# A nanobody against a bacterial FkbM methyltransferase domain protein

The target is a bacterial protein containing an FkbM methyltransferase domain, and the sequence here may be just one domain of it.

Target sequence: MTLIDYLSLDVEGHELNVLKGIDFNNVRINVLTIENNPPSNNIYGDDSIRTLMFENNFILWGRTIGLDDIFVFLNNI

Starting nanobody (VHH): QVQLQESGGGLVQAGGSLRLSCAASGSISGIDALTWYRQAPGKQREWVATMIRDDILYYASSVEGRFTLSRDNAKNTVYLQMNSLKPEDTAVYYCNLAWDLSQYWGQGTQVTVSS

Computed backbone of the complex, before any changes:
Amino acid sequence: MTLIDYLSLDVEGHELNVLKGIDFNNVRINVLTIENNPPSNNIYGDDSIRTLMFENNFILWGRTIGLDDIFVFLNNI
Amino acid sequence: QVQLQESGGGLVQAGGSLRLSCAASGSISGIDALTWYRQAPGKQREWVATMIRDDILYYASSVEGRFTLSRDNAKNTVYLQMNSLKPEDTAVYYCNLAWDLSQYWGQGTQVTVSS
């Protein structure tokens, strides 16, 4: 298990592909900022970066001024 | 210090419906996110659905089209309407509230779907 406190991901539109390459079962990342500009927002939840992060137990905490999404890993009960 | 209380779970036959409630002890109008998770015995916790600030809604692919999030700010409650329930939806359902750099969990409510 590799532990990373903070990761910033800004790869010029390749963010989803990079995220798909992370093995979240073997790498725990506490906080992740990911460029998402513009987000593919749909009232029915059609945003691949956000839904992938929710599936991997992250919460969308907010956005930076630089149009990054801030994801925070869930606490245990 | 926010407290959450899930309710609305129970035993239902496949194809049936349940509405879960996540009631907060304080206002939910300014929250960052409210998320439903579920966990079946011996399985990892699974994301179900998320409501973020400004009422943007996201659903896991396994529940999309069957489950619907809504909220009632006057009651400080978020609902998860679960239709067309399947045995694989059987789990304890938890709500998580993200607010002001903190996360809060409810105690969970059991949903059991019989075939």

Numbering is sequential along each chain, with no antibody scheme applied. All structures and binding effects are model predictions, and experiments might disagree.

The site spans a target helix (Arg50, Thr51, Phe54, Glu55), a hydrophobic strand (Ile59, Leu60, Trp61) and two loops, one around Gly45 and one carrying Leu74, Asn75 and Ile77. The nanobody lays CDR2 and framework Trp47 against the helix, CDR3 against the strand, and framework aromatics against the Leu74 loop. This design is the current lead as we begin.

## CDR2 against the helix

The A33W/L57I/Y58H/Q103S variant is predicted to lose a great deal of affinity. In the lead, binder Tyr58 lies against target Asp47, Arg50, Thr51 and Phe54 and hydrogen-bonds to Arg50, while binder Gln103 bonds to the target's Asn75 backbone. Shorter side chains may miss these partners, but the variant has no reliable placement to inspect.

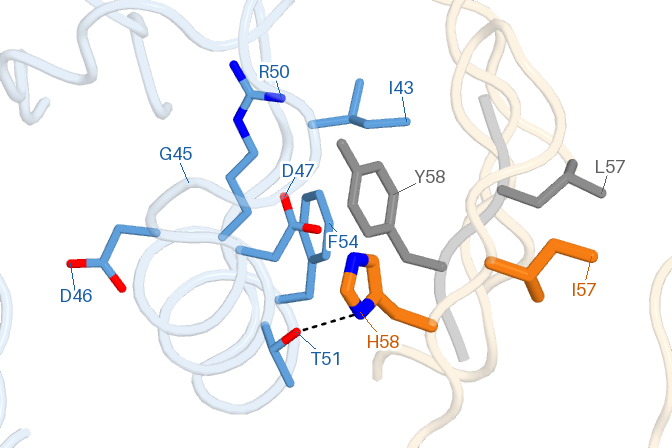
Y58H and L57I near target Asp47, Arg50 and Phe54, with old side chains gray, new ones orange and target residues blue. Throughout, dashed lines are the polar contacts of just the one model drawn; some don't hold up in repeat predictions, and the text doesn't count them.

Where T50Y/Y58W/N96L/A98P is made, predicted affinity falls steeply, and again the docking is uncertain. Binder Thr50 sits against target Phe54 and binder Ala98 against target Ile59 and Trp61, so a large ring or a rigid proline may fit badly.

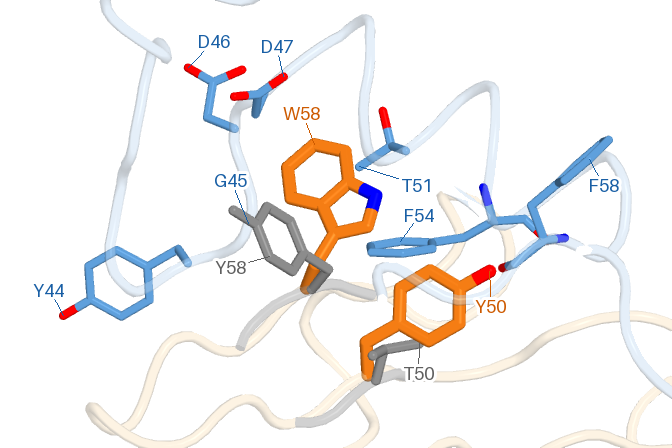
Y58W and T50Y, laid onto the earlier design's pose, near target Asp47, Thr51 and Phe54.

Per the run, D32S/Y58W appears to compromise predicted binding and leaves no trustworthy pose. Binder Asp32 only grazes target Trp61, so I suspect the loss of Tyr58: tryptophan is bulkier and lacks its hydroxyl.

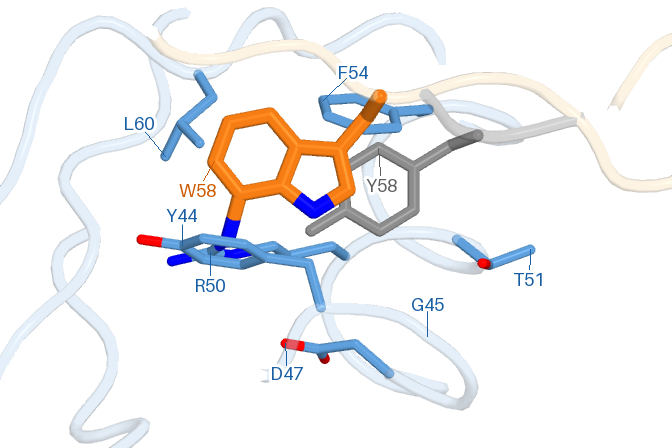
Y58W beside target Arg50, Thr51 and Phe54.

## CDR1 and the target's Trp61

Put simply, D32N/L57P/L101V is predicted to make the binder stick more tightly. Where Asp32 hardly reached, binder Asn32 rests on target Trp61 and hydrogen-bonds to its backbone, plausibly because an amide can donate a bond and a carboxylate cannot. Binder Val101 gives up leucine's contact with Trp61, the backbone of binder Asp100 gains a bond to it, and Pro57 makes no lasting contact. These mutations carry forward together.

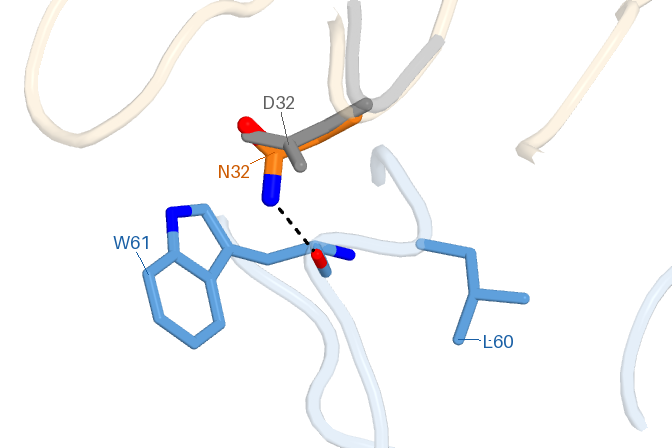
D32N beside target Leu60 and Trp61.

The I31A/D55G variant gains predicted affinity and becomes the current lead. Neither binder position holds a contact with the target before or after, so the contacts do not explain the gain.

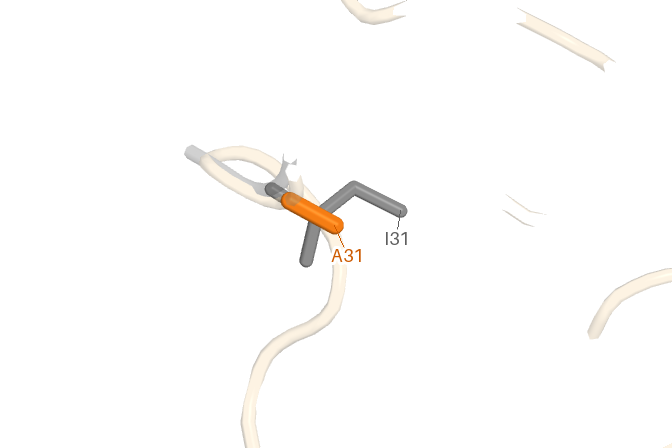
I31A, with no target residue close enough to be drawn.

## The CDR2 face and its neighbors

Where N32D/A33R/I56Y/Y58R is made, predicted affinity drops sharply, with no dependable pose. Binder Asn32 loses its amide, and an arginine replacing Tyr58 would face target Arg50, where like charges could repel.

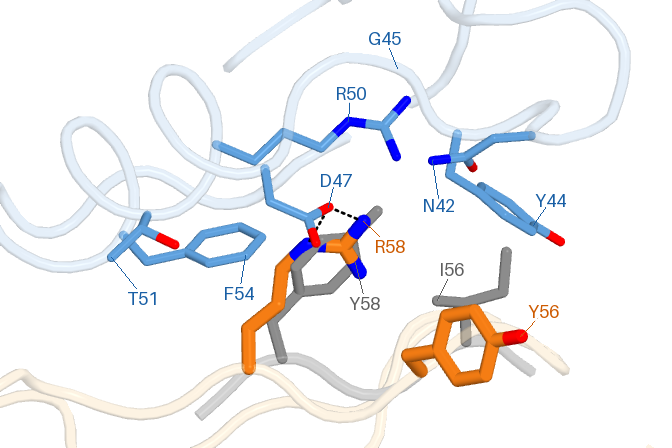
Y58R and I56Y near target Tyr44, Arg50 and Phe54.

Per the run, I52T/I56N/Y58N/D100M appears to compromise predicted binding severely. The docking is unresolved, but a small asparagine probably cannot cover the stretch from target Gly45 to Phe54 as binder Tyr58 does.

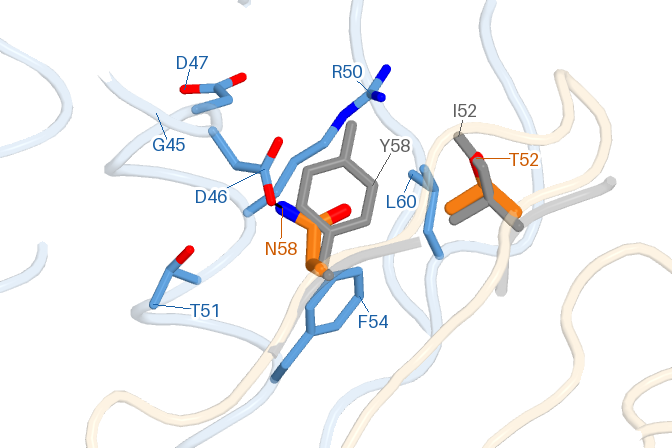
Y58N and I52T near target Arg50, Phe54 and Leu60.

Put simply, T50L/P57S should make the binder stick less tightly, according to the prediction. Binder Leu50 keeps threonine's contact with target Phe54 and adds Ile59, while Ser57 loses proline's faint touch on target Tyr44 and Gly45. The leucine may crowd the interface, or the loop may miss proline's stiffness.

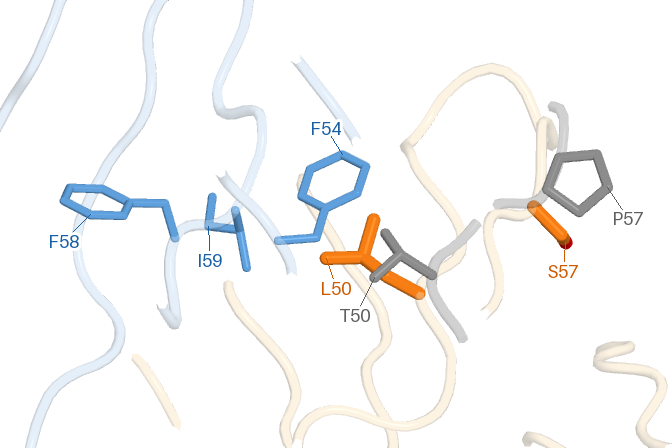
T50L and P57S, with target Phe54 and Ile59.

The I52N/I56S/P57T/D100N variant is expected to lose affinity. Binder Asn52 still meets target Leu60, and Asn100 keeps the backbone bond to target Trp61. An amide is probably a poorer partner for leucine than isoleucine is, and Pro57 is gone too.

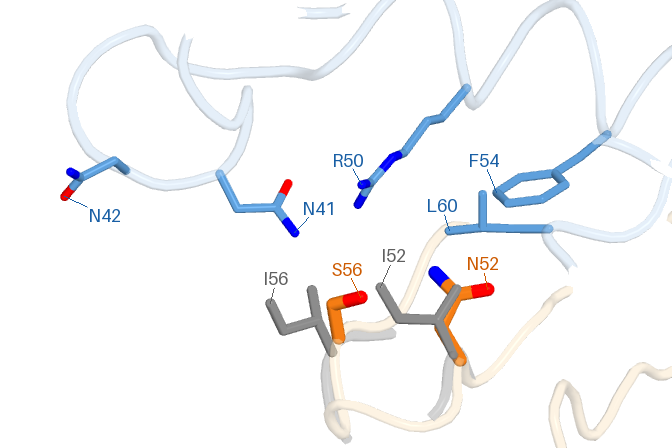
I52N and I56S near target Asn41, Arg50 and Leu60.

Where I56Q/D100W is made, modelled affinity slips. Binder position 56 stays off the target, while Trp100 keeps the backbone bond and adds packing on target Trp61. The contacts offer no clear reason for the loss.

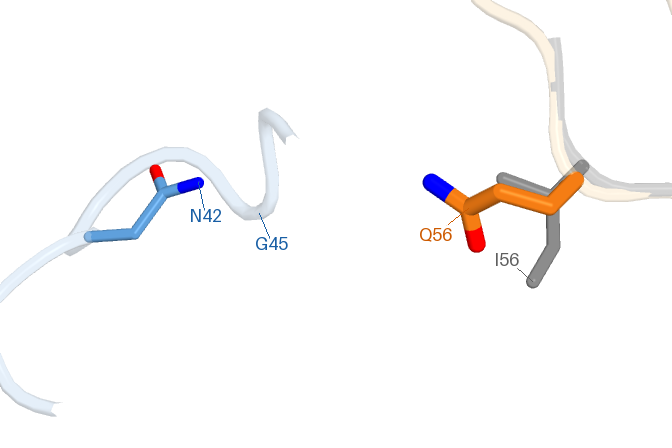
I56Q near target Asn42 and Gly45.

## Along the strand and the Leu74 loop

Per the run, P57L/Q103G appears to compromise predicted binding badly. Binder Gln103 lies against target Ile59, Leu74 and Asn75 and bonds to the Phe73 and Asn75 backbone; glycine keeps none of this. Binder Asn32 also stops packing on target Trp61. Leu57 brushes the target much as proline does, so the missing glutamine is the likelier cause.

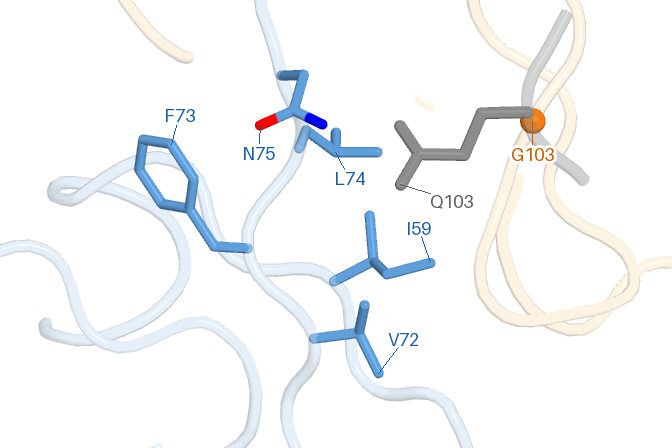
Q103G near target Ile59, Phe73, Leu74 and Asn75.

Put simply, N32D/I52T/D100N/V101L loosens the binder's predicted grip. Binder Thr52 adds target Phe54 to its Leu60 contact, and Leu101 reaches target Leu74. However, binder positions 32 and 100 both lose their bonds to target Trp61, and framework Tyr37 and Tyr94 leave the Leu74 loop, which probably outweighs the gains.

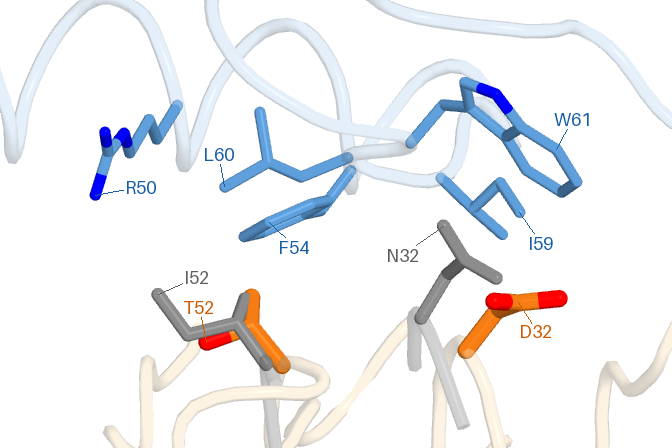
I52T and N32D near target Phe54, Leu60 and Trp61.

The N32D/T50I/I52S variant loses much of its predicted affinity. Binder Ile50 reaches target Ile59, Ser52 still meets target Leu60, and binder Asp54 gains a salt bridge to target Arg50. Yet the bonds from binder positions 32 and 100 to target Trp61 vanish again, and the new charge pair does not seem to compensate.

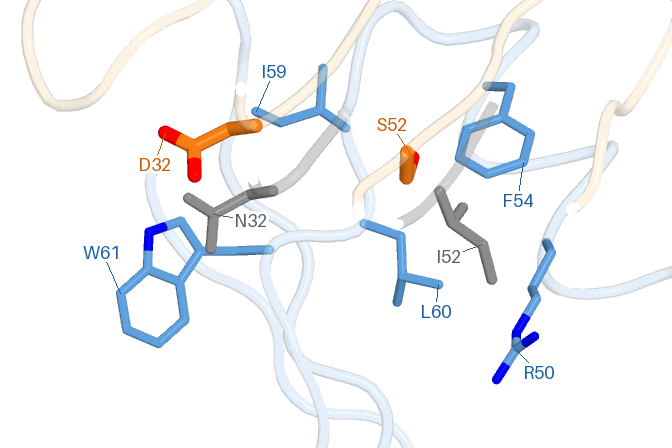
N32D and I52S near target Arg50, Leu60 and Trp61.

Where I52L/Y58L/V101P/Q103H is made, computed affinity plunges. Binder Leu58 still packs on the helix but cannot hydrogen-bond to target Arg50, and Leu52 shifts from target Leu60 to Arg50. Binder His103 loses glutamine's backbone bonds, and Asp100 its bond to target Trp61. Hydrophobic contact seems a poor substitute for these polar anchors.

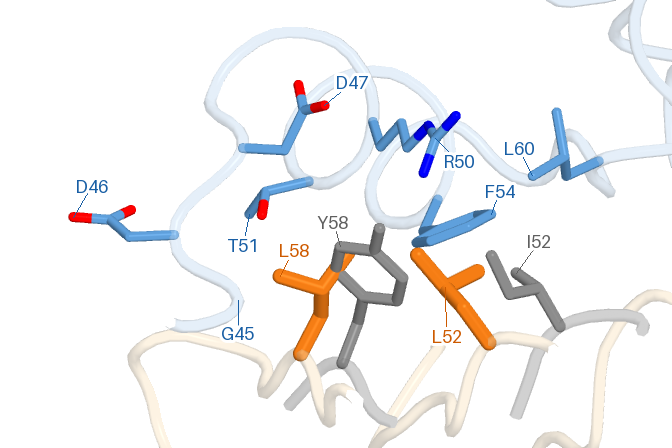
Y58L and I52L near target Arg50, Phe54 and Leu60.

## Where CDR2 and CDR3 flank the strand

Per the run, I52T/I56T/A98V/S102V appears to boost predicted binding, and this becomes the current lead. Binder Thr52 touches both target Phe54 and Leu60, and Val98 extends alanine's Ile59 contact to target Leu74. Binder Ala33 settles on target Ile59, Asp100 gains a further bond to target Trp61, and Tyr37 moves from target Leu74 to Ile77 as Tyr94 lets go. Thr56 and Val102 stay clear of the target. Small branched side chains seem to fit here, though I52T also appears in weaker variants and cannot take the credit alone.

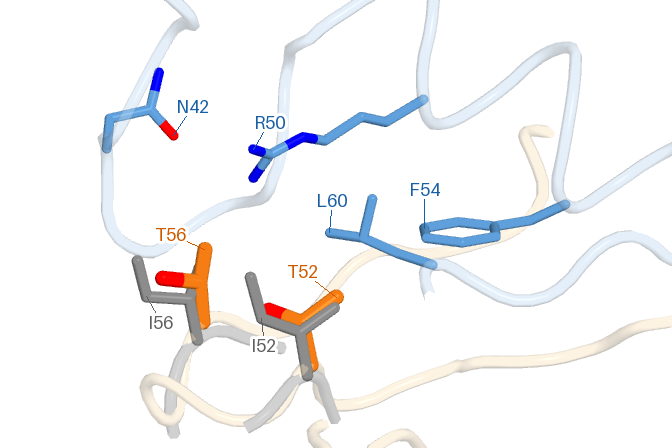
I52T and I56T near target Asn42, Phe54 and Leu60.

Put simply, R53S/Y59H is predicted to leave the binder sticking about as before, so the lead stands. Binder Arg53 only skims target Trp61, and binder Tyr59 target Tyr44 and Thr51, so they probably contribute little. Packing on target Ile77 is lost without evident cost.

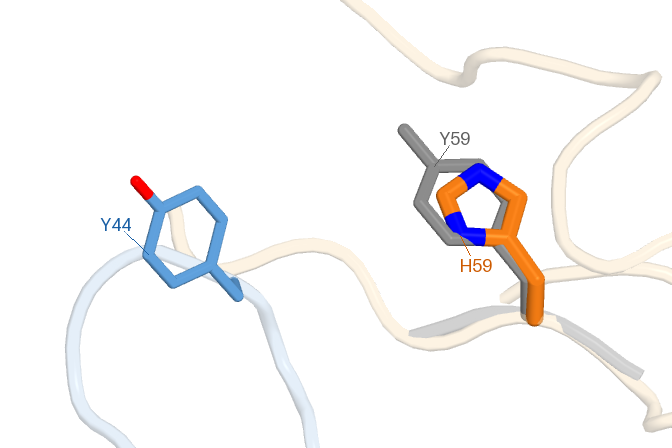
Y59H beside target Tyr44.

The N32D/P57L/W99I/V101L variant is predicted to lose affinity. In the lead, binder Pro57 now makes a backbone-to-backbone bond with target Gly45, which Leu57 loses. Binder Leu101 packs on target Trp61 and Val72, but positions 32 and 100 no longer hydrogen-bond to Trp61, likely a poor trade.

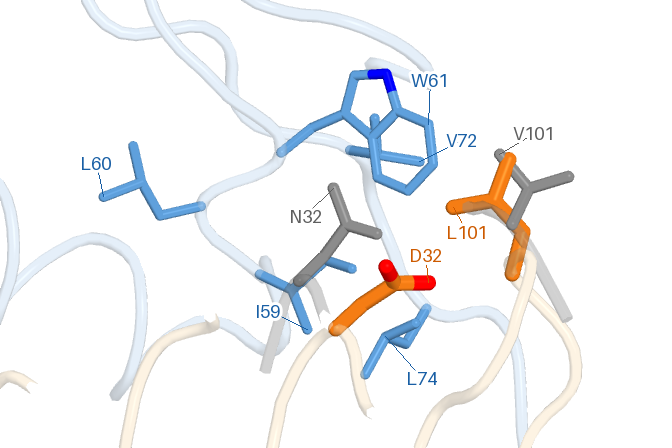
N32D and V101L near target Trp61, Val72 and Leu74.

Where N32D/P57L/W99E/V101L is made, predicted affinity also slips. The same bonds disappear, and binder Asp32 loses steady contact altogether. Binder position 99 stays off the target as tryptophan, isoleucine or glutamate, which points to the shared mutations as the cause.

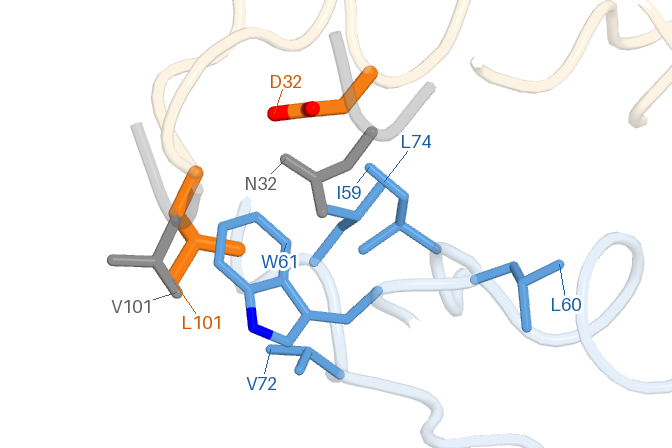
V101L and N32D near target Ile59, Trp61 and Leu74.

## The whole interface

The best design carries I31A/D32N/I52T/D55G/I56T/L57P/A98V/L101V/S102V. It is predicted to bind far better than the start, with a confidently modelled interface.

Final sequence: QVQLQESGGGLVQAGGSLRLSCAASGSISGANALTWYRQAPGKQREWVATMTRDGTPYYASSVEGRFTLSRDNAKNTVYLQMNSLKPEDTAVYYCNLVWDVVQYWGQGTQVTVSS

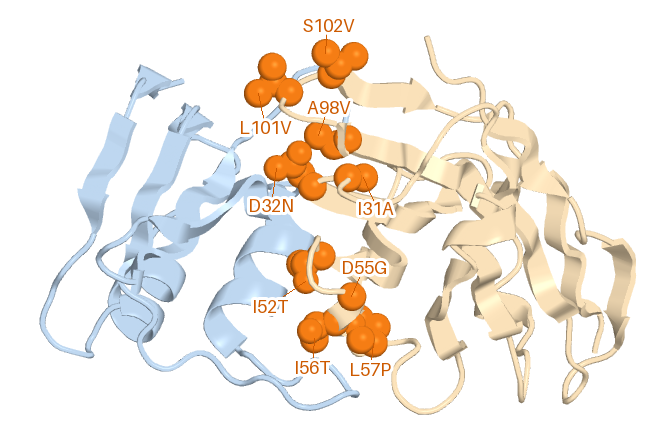
The final complex, with the target pale blue, the binder pale orange and side chains that differ from the start as orange spheres.

Because mutations always come in groups, the preferences at single positions are inferences. On the target's helix, the predictions favor binder Tyr58, whose ring covers Gly45, Arg50 and Phe54 and which hydrogen-bonds to Arg50. Framework Trp47 lies alongside it, and compact threonines at binder positions 50 and 52 meet target Phe54. Binder Pro57 appears to set the backbone for its bond to target Gly45.

On the strand, they favor binder Asn32 and Asp100 bonding to target Trp61, with small hydrophobic Ala33 and Val98 on target Ile59 and valine at binder position 101. At the Leu74 loop, they favor binder Gln103, long and polar enough to reach the Asn75 backbone, flanked by framework Tyr37 and Trp105 on target Ile77.

They argue against replacing binder Tyr58, Gln103 or Pro57, returning position 32 to aspartate, or enlarging positions 33 and 50. Above all, they disfavor extra hydrophobic contact that comes at the cost of the hydrogen bonds to the target's Arg50, Trp61 and Asn75.